The target is a bacterial signal transduction histidine kinase, or possibly a single domain of one. Its binding site lies where the edge of a β-sheet runs beside a helix, offering both backbone to pair with and nonpolar side chains to cover.

Target sequence: MRVSGRTRDTGSAIEWGLVDETNGALEQLEPTVSVALFRIAQEAINNAVRHAAPLAIMVRLEADKEQLSIEISDDGTGLSKVRGRIGGGIDNMKTRARLISARFTTGPGPNNRGTAVRVVLPLAPNGQADVPN

The starting design, a 74-residue minibinder: MSILEVIIDVYRENGYDVELVPYDGEENPIEYISKRNLNVIVKPTPEKEGDVIVATVYVDGKPVLDLILRRKKQ

Here is the predicted structure of the unmutated complex.
Amino acid sequence: MRVSGRTRDTGSAIEWGLVDETNGALEQLEPTVSVALFRIAQEAINNAVRHAAPLAIMVRLEADKEQLSIEISDDGTGLSKVRGRIGGGIDNMKTRARLISARFTTGPGPNNRGTAVRVVLPLAPNGQADVPN
Amino acid sequence: MSILEVIIDVYRENGYDVELVPYDGEENPIEYISKRNLNVIVKPTPEKEGDVIVATVYVDGKPVLDLILRRKKQ
């Protein structure tokens, strides 16, 4: 195979940042809750990749004794300019969050650019999600 | 599952083949990253072959894995 130097296509290259400040709380979640959280993250990331034309995407996870949160933000076109943002993708994420008693919000990203998706999951006193039967 | 695995799955769903090339052999980079990585940067490598993107995964400033992204046929 031959390799030669090329300037990369900036339109197809995304820089990712992943910051995990949950101190192990994410790994202690019940599997059903964990799967739901990761499906929401996957949908949010897909929306950013497919529709926002971002140069960068950040995924930030945080936890304390009362809650665990996941935030996915991008520096792309933002919700007001994304075709299909009113459609099924955001509604699906909101529904998944409700099933695990998590709060779901969307808004502009840092510096009022792009989109941020945030999911906040309440934790029971033992660090488990408080999921109703 | 880890957020890196989610990113890889998203690339595959969007028309990329993704090959994982670990730095320094004997490591299991997905398992290493999944255990407790507080700062992971995935940075595309500039000046690569036109149809191929190399995205280097850094964990706490150290490169641990290259993702070789190849666009599938149209």

All structures and binding outcomes described here are computational estimates, and none has been measured.

The starting binder uses its first helix and its second strand. On the helix, Ile3 rests against target Leu18, Phe38 and Val59, Ile7 against Trp16 and Leu18, and Val10 against Ile45, Asn46 and Val49. Binder Tyr11, Glu13 and Asn14 add hydrogen bonds. Along the strand and the loop before it, binder Leu38, Val40 and Val42 make backbone hydrogen bonds with target Asp20, Leu18 and Trp16, respectively. Each round is compared with the best design so far, called the working design.

Round 1 tries V6P+L38M, and predicted affinity decreases. Binder Val6 lies against target Gln42, whereas proline only grazes Phe38 and Ile45. In the binder loop, Met38 keeps the backbone bond to target Asp20 but loses leucine's packing there. Proline may disturb the helix, though either swap could be responsible, and both are dropped.

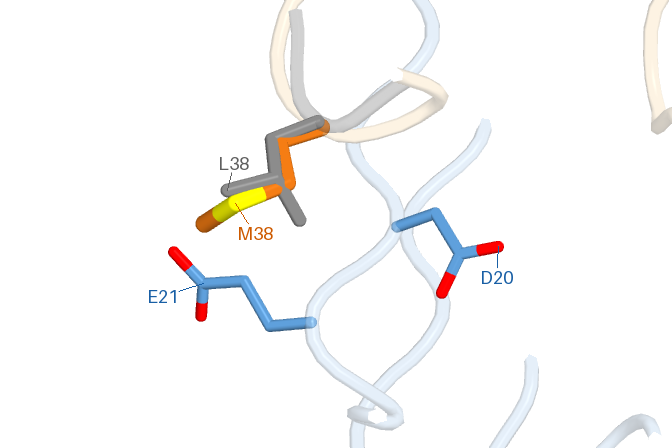
L38M near target Asp20 and Glu21, with the old side chain gray, the new one orange and target residues blue. Throughout, dashed lines are the polar contacts of just the one model drawn; some don't hold up in repeat predictions, and the text doesn't count them.

With Y11H in round 2, computed binding goes down sharply. Binder Tyr11 both packs against target Trp16 and hydrogen-bonds to it. Histidine is shorter and more polar, and may be unable to do both jobs, but the variant cannot be placed reliably enough to check. Tyrosine stays.

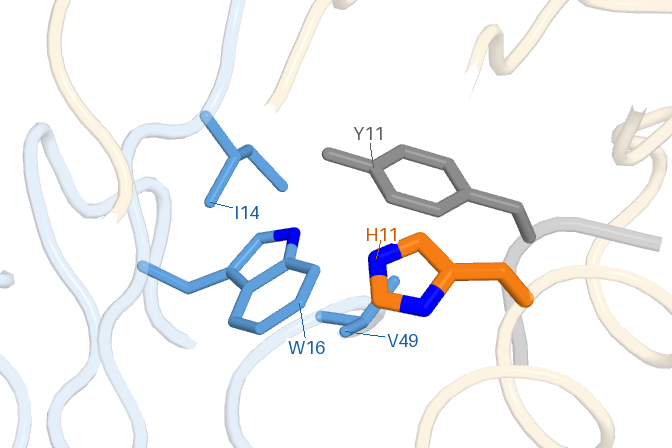
Y11H with target Ile14, Trp16 and Val49.

The round 3 swap, V42L, is predicted to be tolerated, with no clear gain. Either residue in this binder strand position pairs with the backbone of target Trp16 and packs against it. The extra carbon appears to add nothing, and the working design keeps valine.

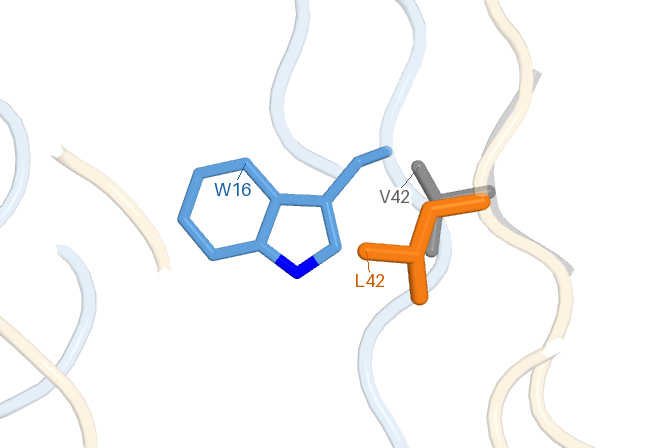
V42L beside target Trp16.

Round 4 brings V10M+N14S, and predicted affinity falls. In the binder helix, Met10 reaches target Trp16 and keeps Val49 but leaves Ile45 and Asn46. Binder Ser14 loses asparagine's hydrogen bonds to target Asn46 and Arg50, probably because it is too short. Both swaps give up contact with the target helix, so neither can be blamed alone, and neither is kept.

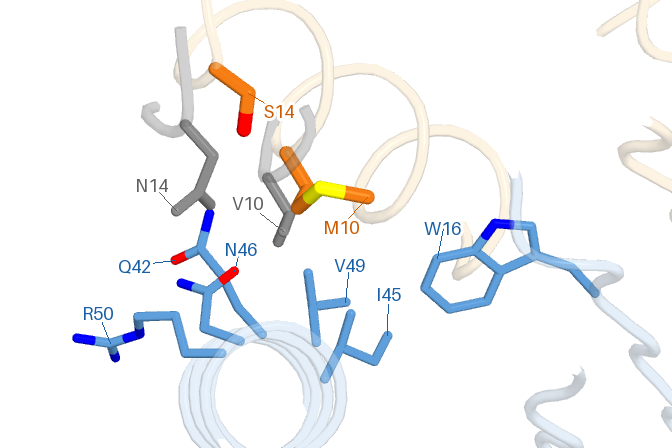
V10M+N14S among target Trp16, Gln42, Ile45, Asn46, Val49 and Arg50.

In round 5, L4Q is predicted to diminish binding greatly. Leu4, in the binder helix, only brushes target Leu18, and glutamine actually makes fuller contact. Elsewhere, however, binder Ile7 loses target Leu18, and hydrogen bonds to target Asn46 and Asp20 disappear. Leucine, which is retained, may help seat the helix in a way that a polar side chain cannot.

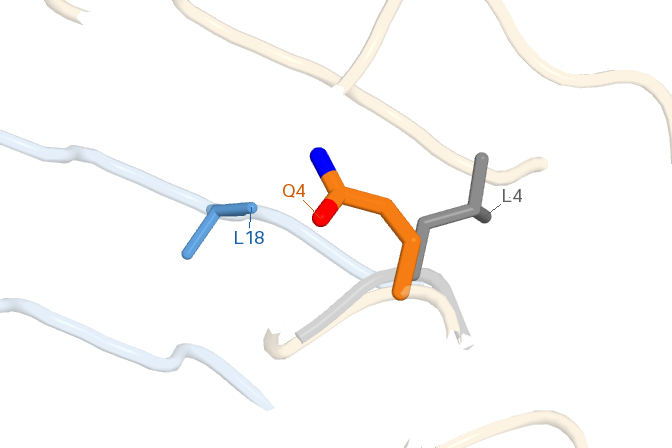
L4Q next to target Leu18.

Round 6 tests V40P+E49V, and computed binding goes down. Binder Pro40 still packs and pairs with target Leu18, but the neighboring backbone bond from binder Leu38 to target Asp20 is lost, with binder Asn39 bonding there instead. Binder position 49 makes no lasting contact in either form. Proline has no amide hydrogen and may distort the strand, although its effect is not isolated. The pair is discarded.

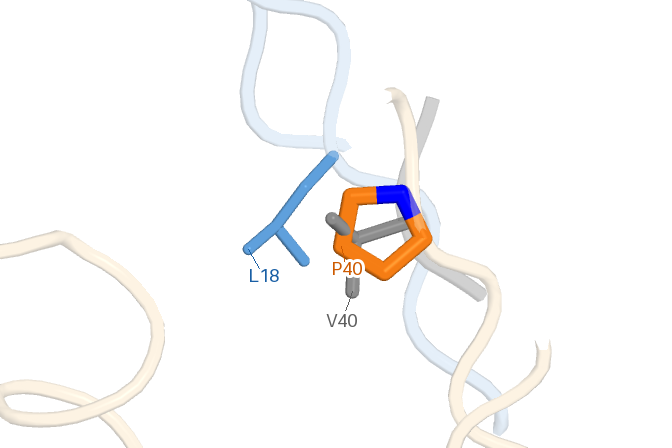
V40P against target Leu18.

For V40K+E49K in round 7, predicted affinity decreases. Binder Lys40 loses both the backbone bond and the packing with target Leu18 and merely skims the target's Met1, while Lys49 has no stable partner. The binder shifts and also loses its bond to target Asp20. A charged side chain plausibly suits Leu18 poorly, but the charge reversal at 49 could contribute too. The working design is unchanged.

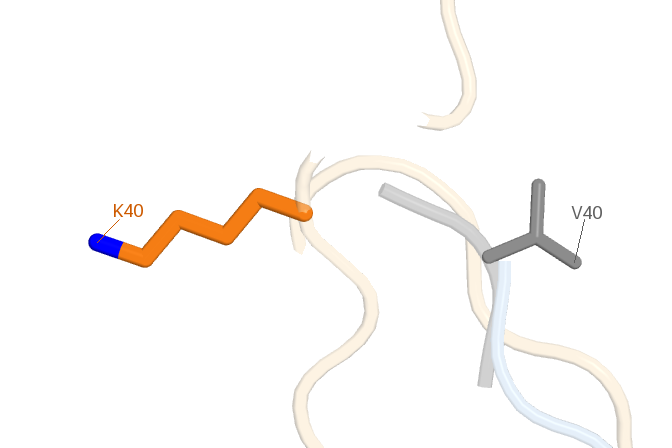
V40K, with the old binder laid onto the new pose and no target residue near enough to draw.

Round 8, S34H+E49F, leaves predicted affinity about the same. Position 34 is in the binder's second helix and 49 in its second strand, and neither engages the target steadily before or after. That probably explains why such different side chains matter so little. Neither is adopted.

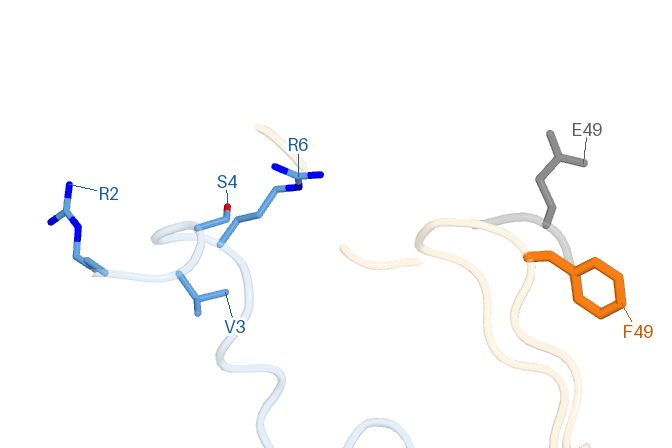
E49F with target Arg2, Val3, Ser4 and Arg6.

Round 9 makes the swap P44L, and predicted affinity increases. Binder Pro44 lies against target Ala13, Ile14 and Glu15, whereas Leu44 packs against Trp16 and forms a backbone hydrogen bond with it. The strand pairing slides by two residues, so binder Val42 now pairs with target Leu18, and Val40 with Asp20. Unlike proline, leucine can donate a backbone hydrogen bond, which may be what permits this new register. Some contacts are given up, including binder Ile7 with target Leu18 and binder Glu13 with target Asn46. This variant becomes the working design.

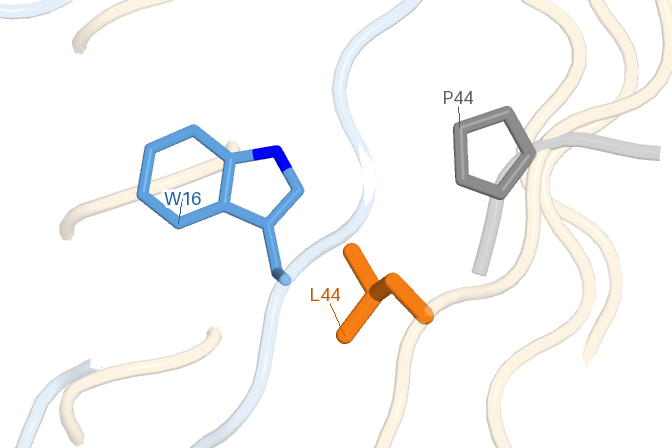
P44L at target Trp16, with the old binder laid onto the new pose.

I7Y, in round 10, is predicted to be severely damaging. Ile7 of the binder helix sits against target Trp16, but tyrosine makes only glancing contact with Ile45. The binder moves, and its Tyr11 loses both packing and hydrogen bonding with Trp16. The ring seems too bulky for this space, so isoleucine remains.

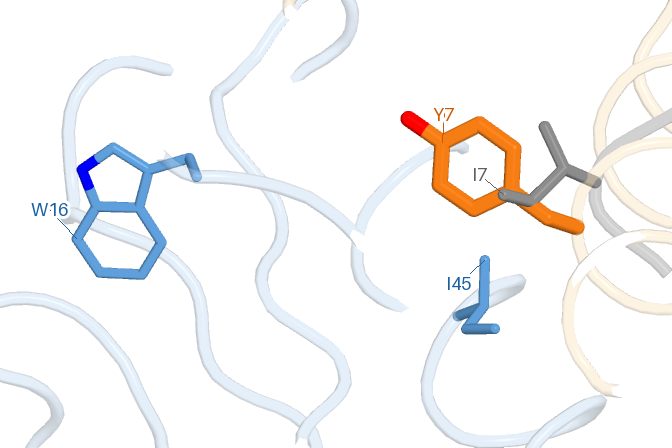
I7Y with target Trp16 and Ile45.

Round 11 combines V42Y+D66I, and predicted affinity falls. Binder Tyr42 preserves valine's backbone bond and packing with target Leu18, and position 66, in the binder's fourth strand, has no regular target contact either way. The contacts do not explain this loss. Both swaps are set aside.

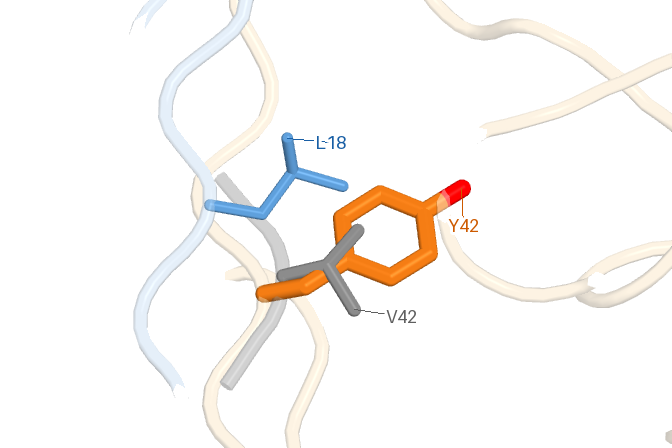
V42Y beside target Leu18.

In round 12, L38S+A55L is predicted to boost binding. In the new register, binder Leu38 has no steady partner, and neither does Ala55 in the third strand. After the swaps, Ser38 lightly touches target Gly24, and Leu55 just reaches target Ile14 and Trp16. A small polar residue may suit the loop, and leucine may extend the nonpolar surface near Trp16, but these contacts are faint and the credit cannot be divided. Both swaps join P44L in the working design.

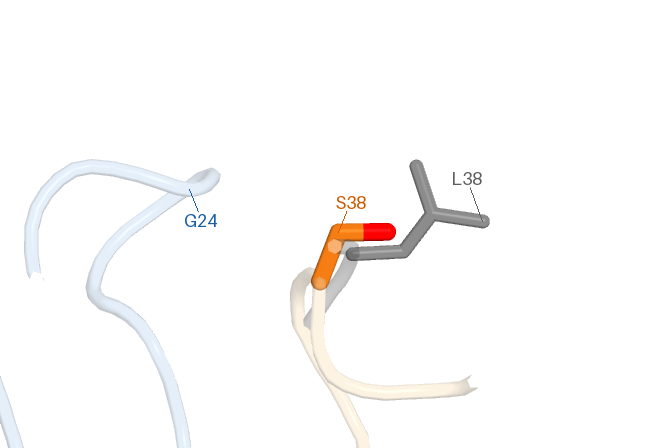
L38S near target Gly24.

Round 13 tries V40L, and computed binding is essentially unchanged. This binder strand position now meets target Asp20 through a backbone hydrogen bond, which leucine also provides. Valine is kept.

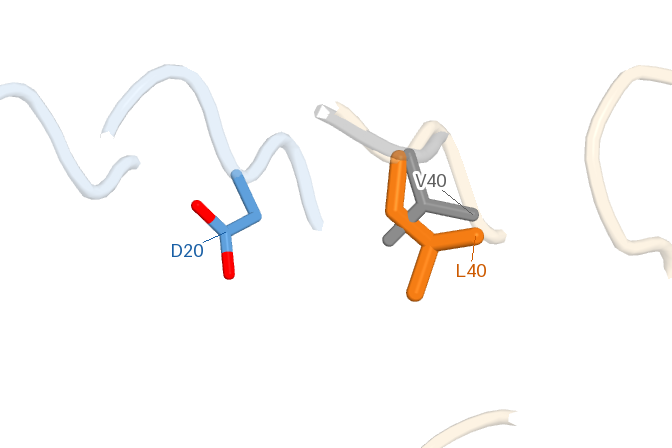
V40L alongside target Asp20.

With P46S in round 14, predicted affinity falls steeply. Pro46 of the binder strand now covers target Ala13, Ile14 and Glu15, the patch that Pro44 occupies in the starting design. Serine only grazes Ala13 and Ile14. It lacks proline's nonpolar ring and rigid backbone, either of which could matter, and it is not carried forward.

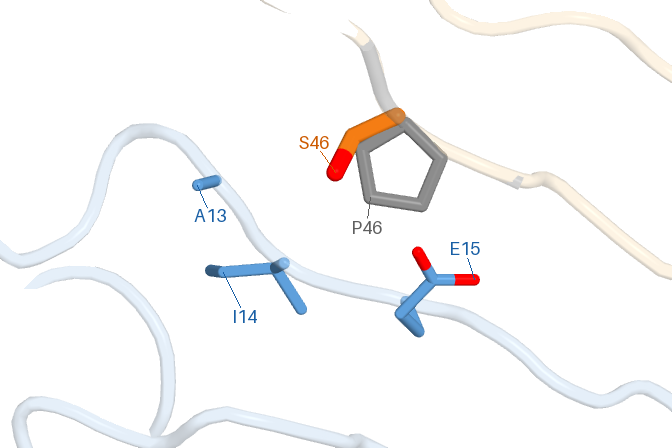
P46S with target Ala13, Ile14 and Glu15.

Round 15 tests P46L, and computed binding goes down by a wide margin. Binder Leu46 makes no sustained target contact, and the salt bridge between binder Lys43 and target Glu15 is lost. Since both a small polar and a larger nonpolar replacement fare badly, proline's particular shape or stiffness is probably what counts. Pro46 stays.

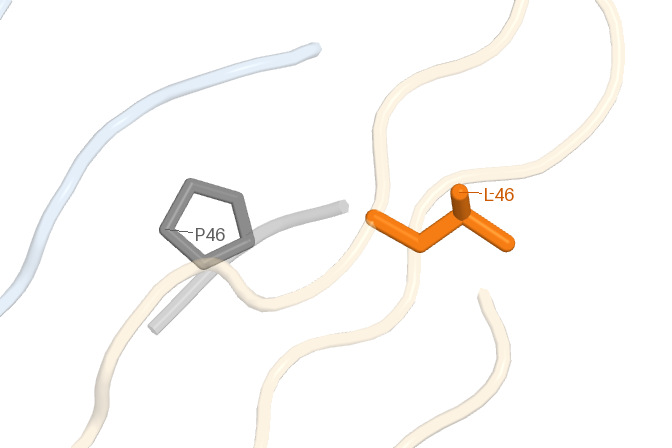
P46L, with the old binder laid onto the new pose and no target residue close enough to show.

The swap in round 16 is I3M, and predicted affinity holds roughly level. In the binder helix, methionine keeps isoleucine's contacts with target Leu18, Phe38 and Val59 and extends to Ala41 and Leu61. The cost of ordering a more flexible side chain may offset the added packing. The working design retains isoleucine.

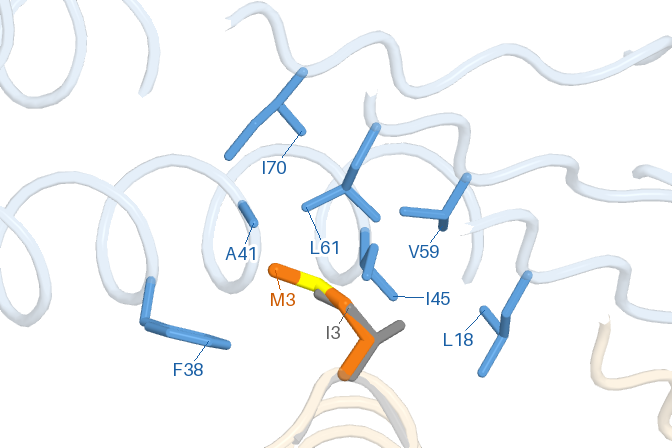
I3M among target Leu18, Phe38, Ala41, Ile45, Val59, Leu61 and Ile70.

Round 17 introduces L44H+D51N, and predicted affinity decreases greatly. Binder His44 loses the backbone bond and packing with target Trp16 and lies against Ala13 instead. The strand slips back toward its old register, with binder Val40 again pairing with target Leu18. Position 51, in a binder loop, has no steady contact before or after. This points to histidine as the likelier cause, although it is not tested alone. Neither swap is kept.

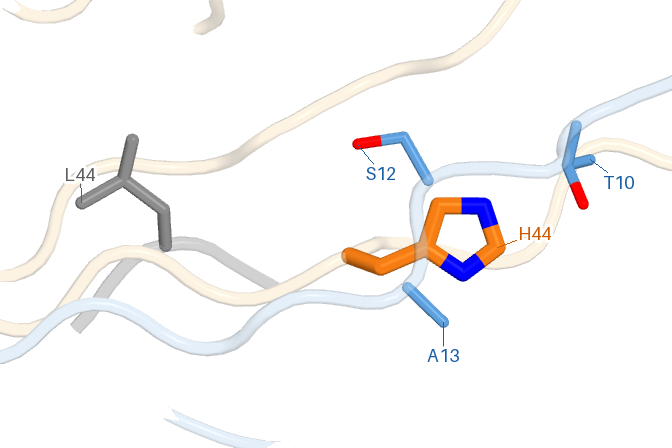
L44H near target Thr10, Ser12 and Ala13, with the old binder laid onto the new pose.

In round 18, I3E+D51S is predicted to be highly damaging. The variant has no reliable placement on the target, so its contacts are unknown. Binder Ile3 sits among target Leu18, Phe38 and Val59, while Asp51 has no steady target partner. Burying a charged glutamate in that nonpolar pocket is a plausible cause, though a role for D51S cannot be excluded. The working design stands.

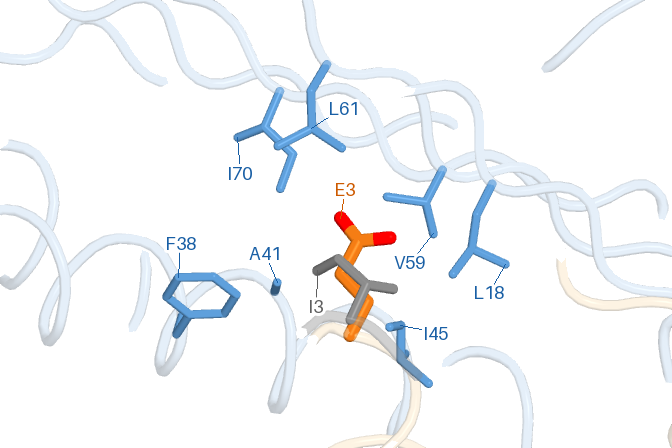
I3E laid onto the earlier design's pose, among target Leu18, Phe38, Ala41, Ile45, Val59, Leu61 and Ile70.

The best design overall is the one from round 12, carrying L38S+P44L+A55L. Its predicted affinity is far above that of the start, and its interface is modelled with confidence.

Final sequence: MSILEVIIDVYRENGYDVELVPYDGEENPIEYISKRNSNVIVKLTPEKEGDVIVLTVYVDGKPVLDLILRRKKQ

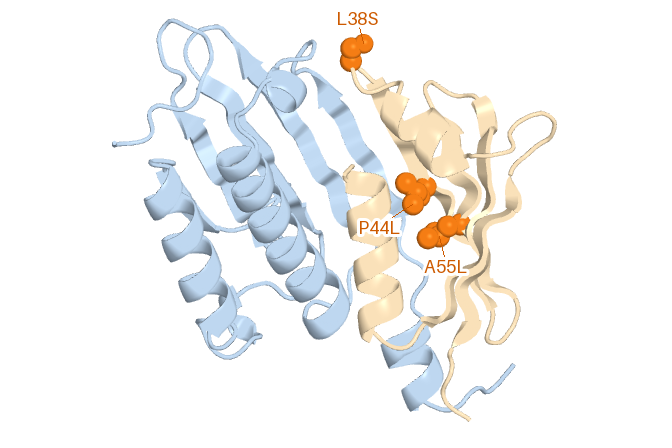
The whole final complex, with the target pale blue, the binder pale orange and side chains that differ from the start as orange spheres.

Against this target, the predictions favor a binder strand that continues the sheet in a particular register, with binder positions 40, 42 and 44 paired to target Asp20, Leu18 and Trp16. Aliphatic residues suit these positions: valine or leucine at 40, valine at 42 and leucine at 44. Binder Lys43 supplies a salt bridge to target Glu15, and proline at 46 fits the patch from target Ala13 to Glu15. At the margins, binder Ser38 and Leu55 are favored as a pair.

The predictions also favor a helix with a closely fitted nonpolar face. That means isoleucine or methionine at binder position 3 for the pocket around target Phe38, leucine at 4, and isoleucine at 7 with tyrosine at 11 against target Trp16. Binder Val10 packs against the target helix, while Glu13 and Asn14 hydrogen-bond to it.

The clearest things to avoid are glutamine at binder position 4, a bulky ring at 7, histidine at 11 and the loss of proline at 46. With less certainty, because the swaps come in pairs, the predictions also disfavor charge at 3 or 40, proline at 6 or 40, methionine at 10 with serine at 14, tyrosine at 42 and histidine at 44.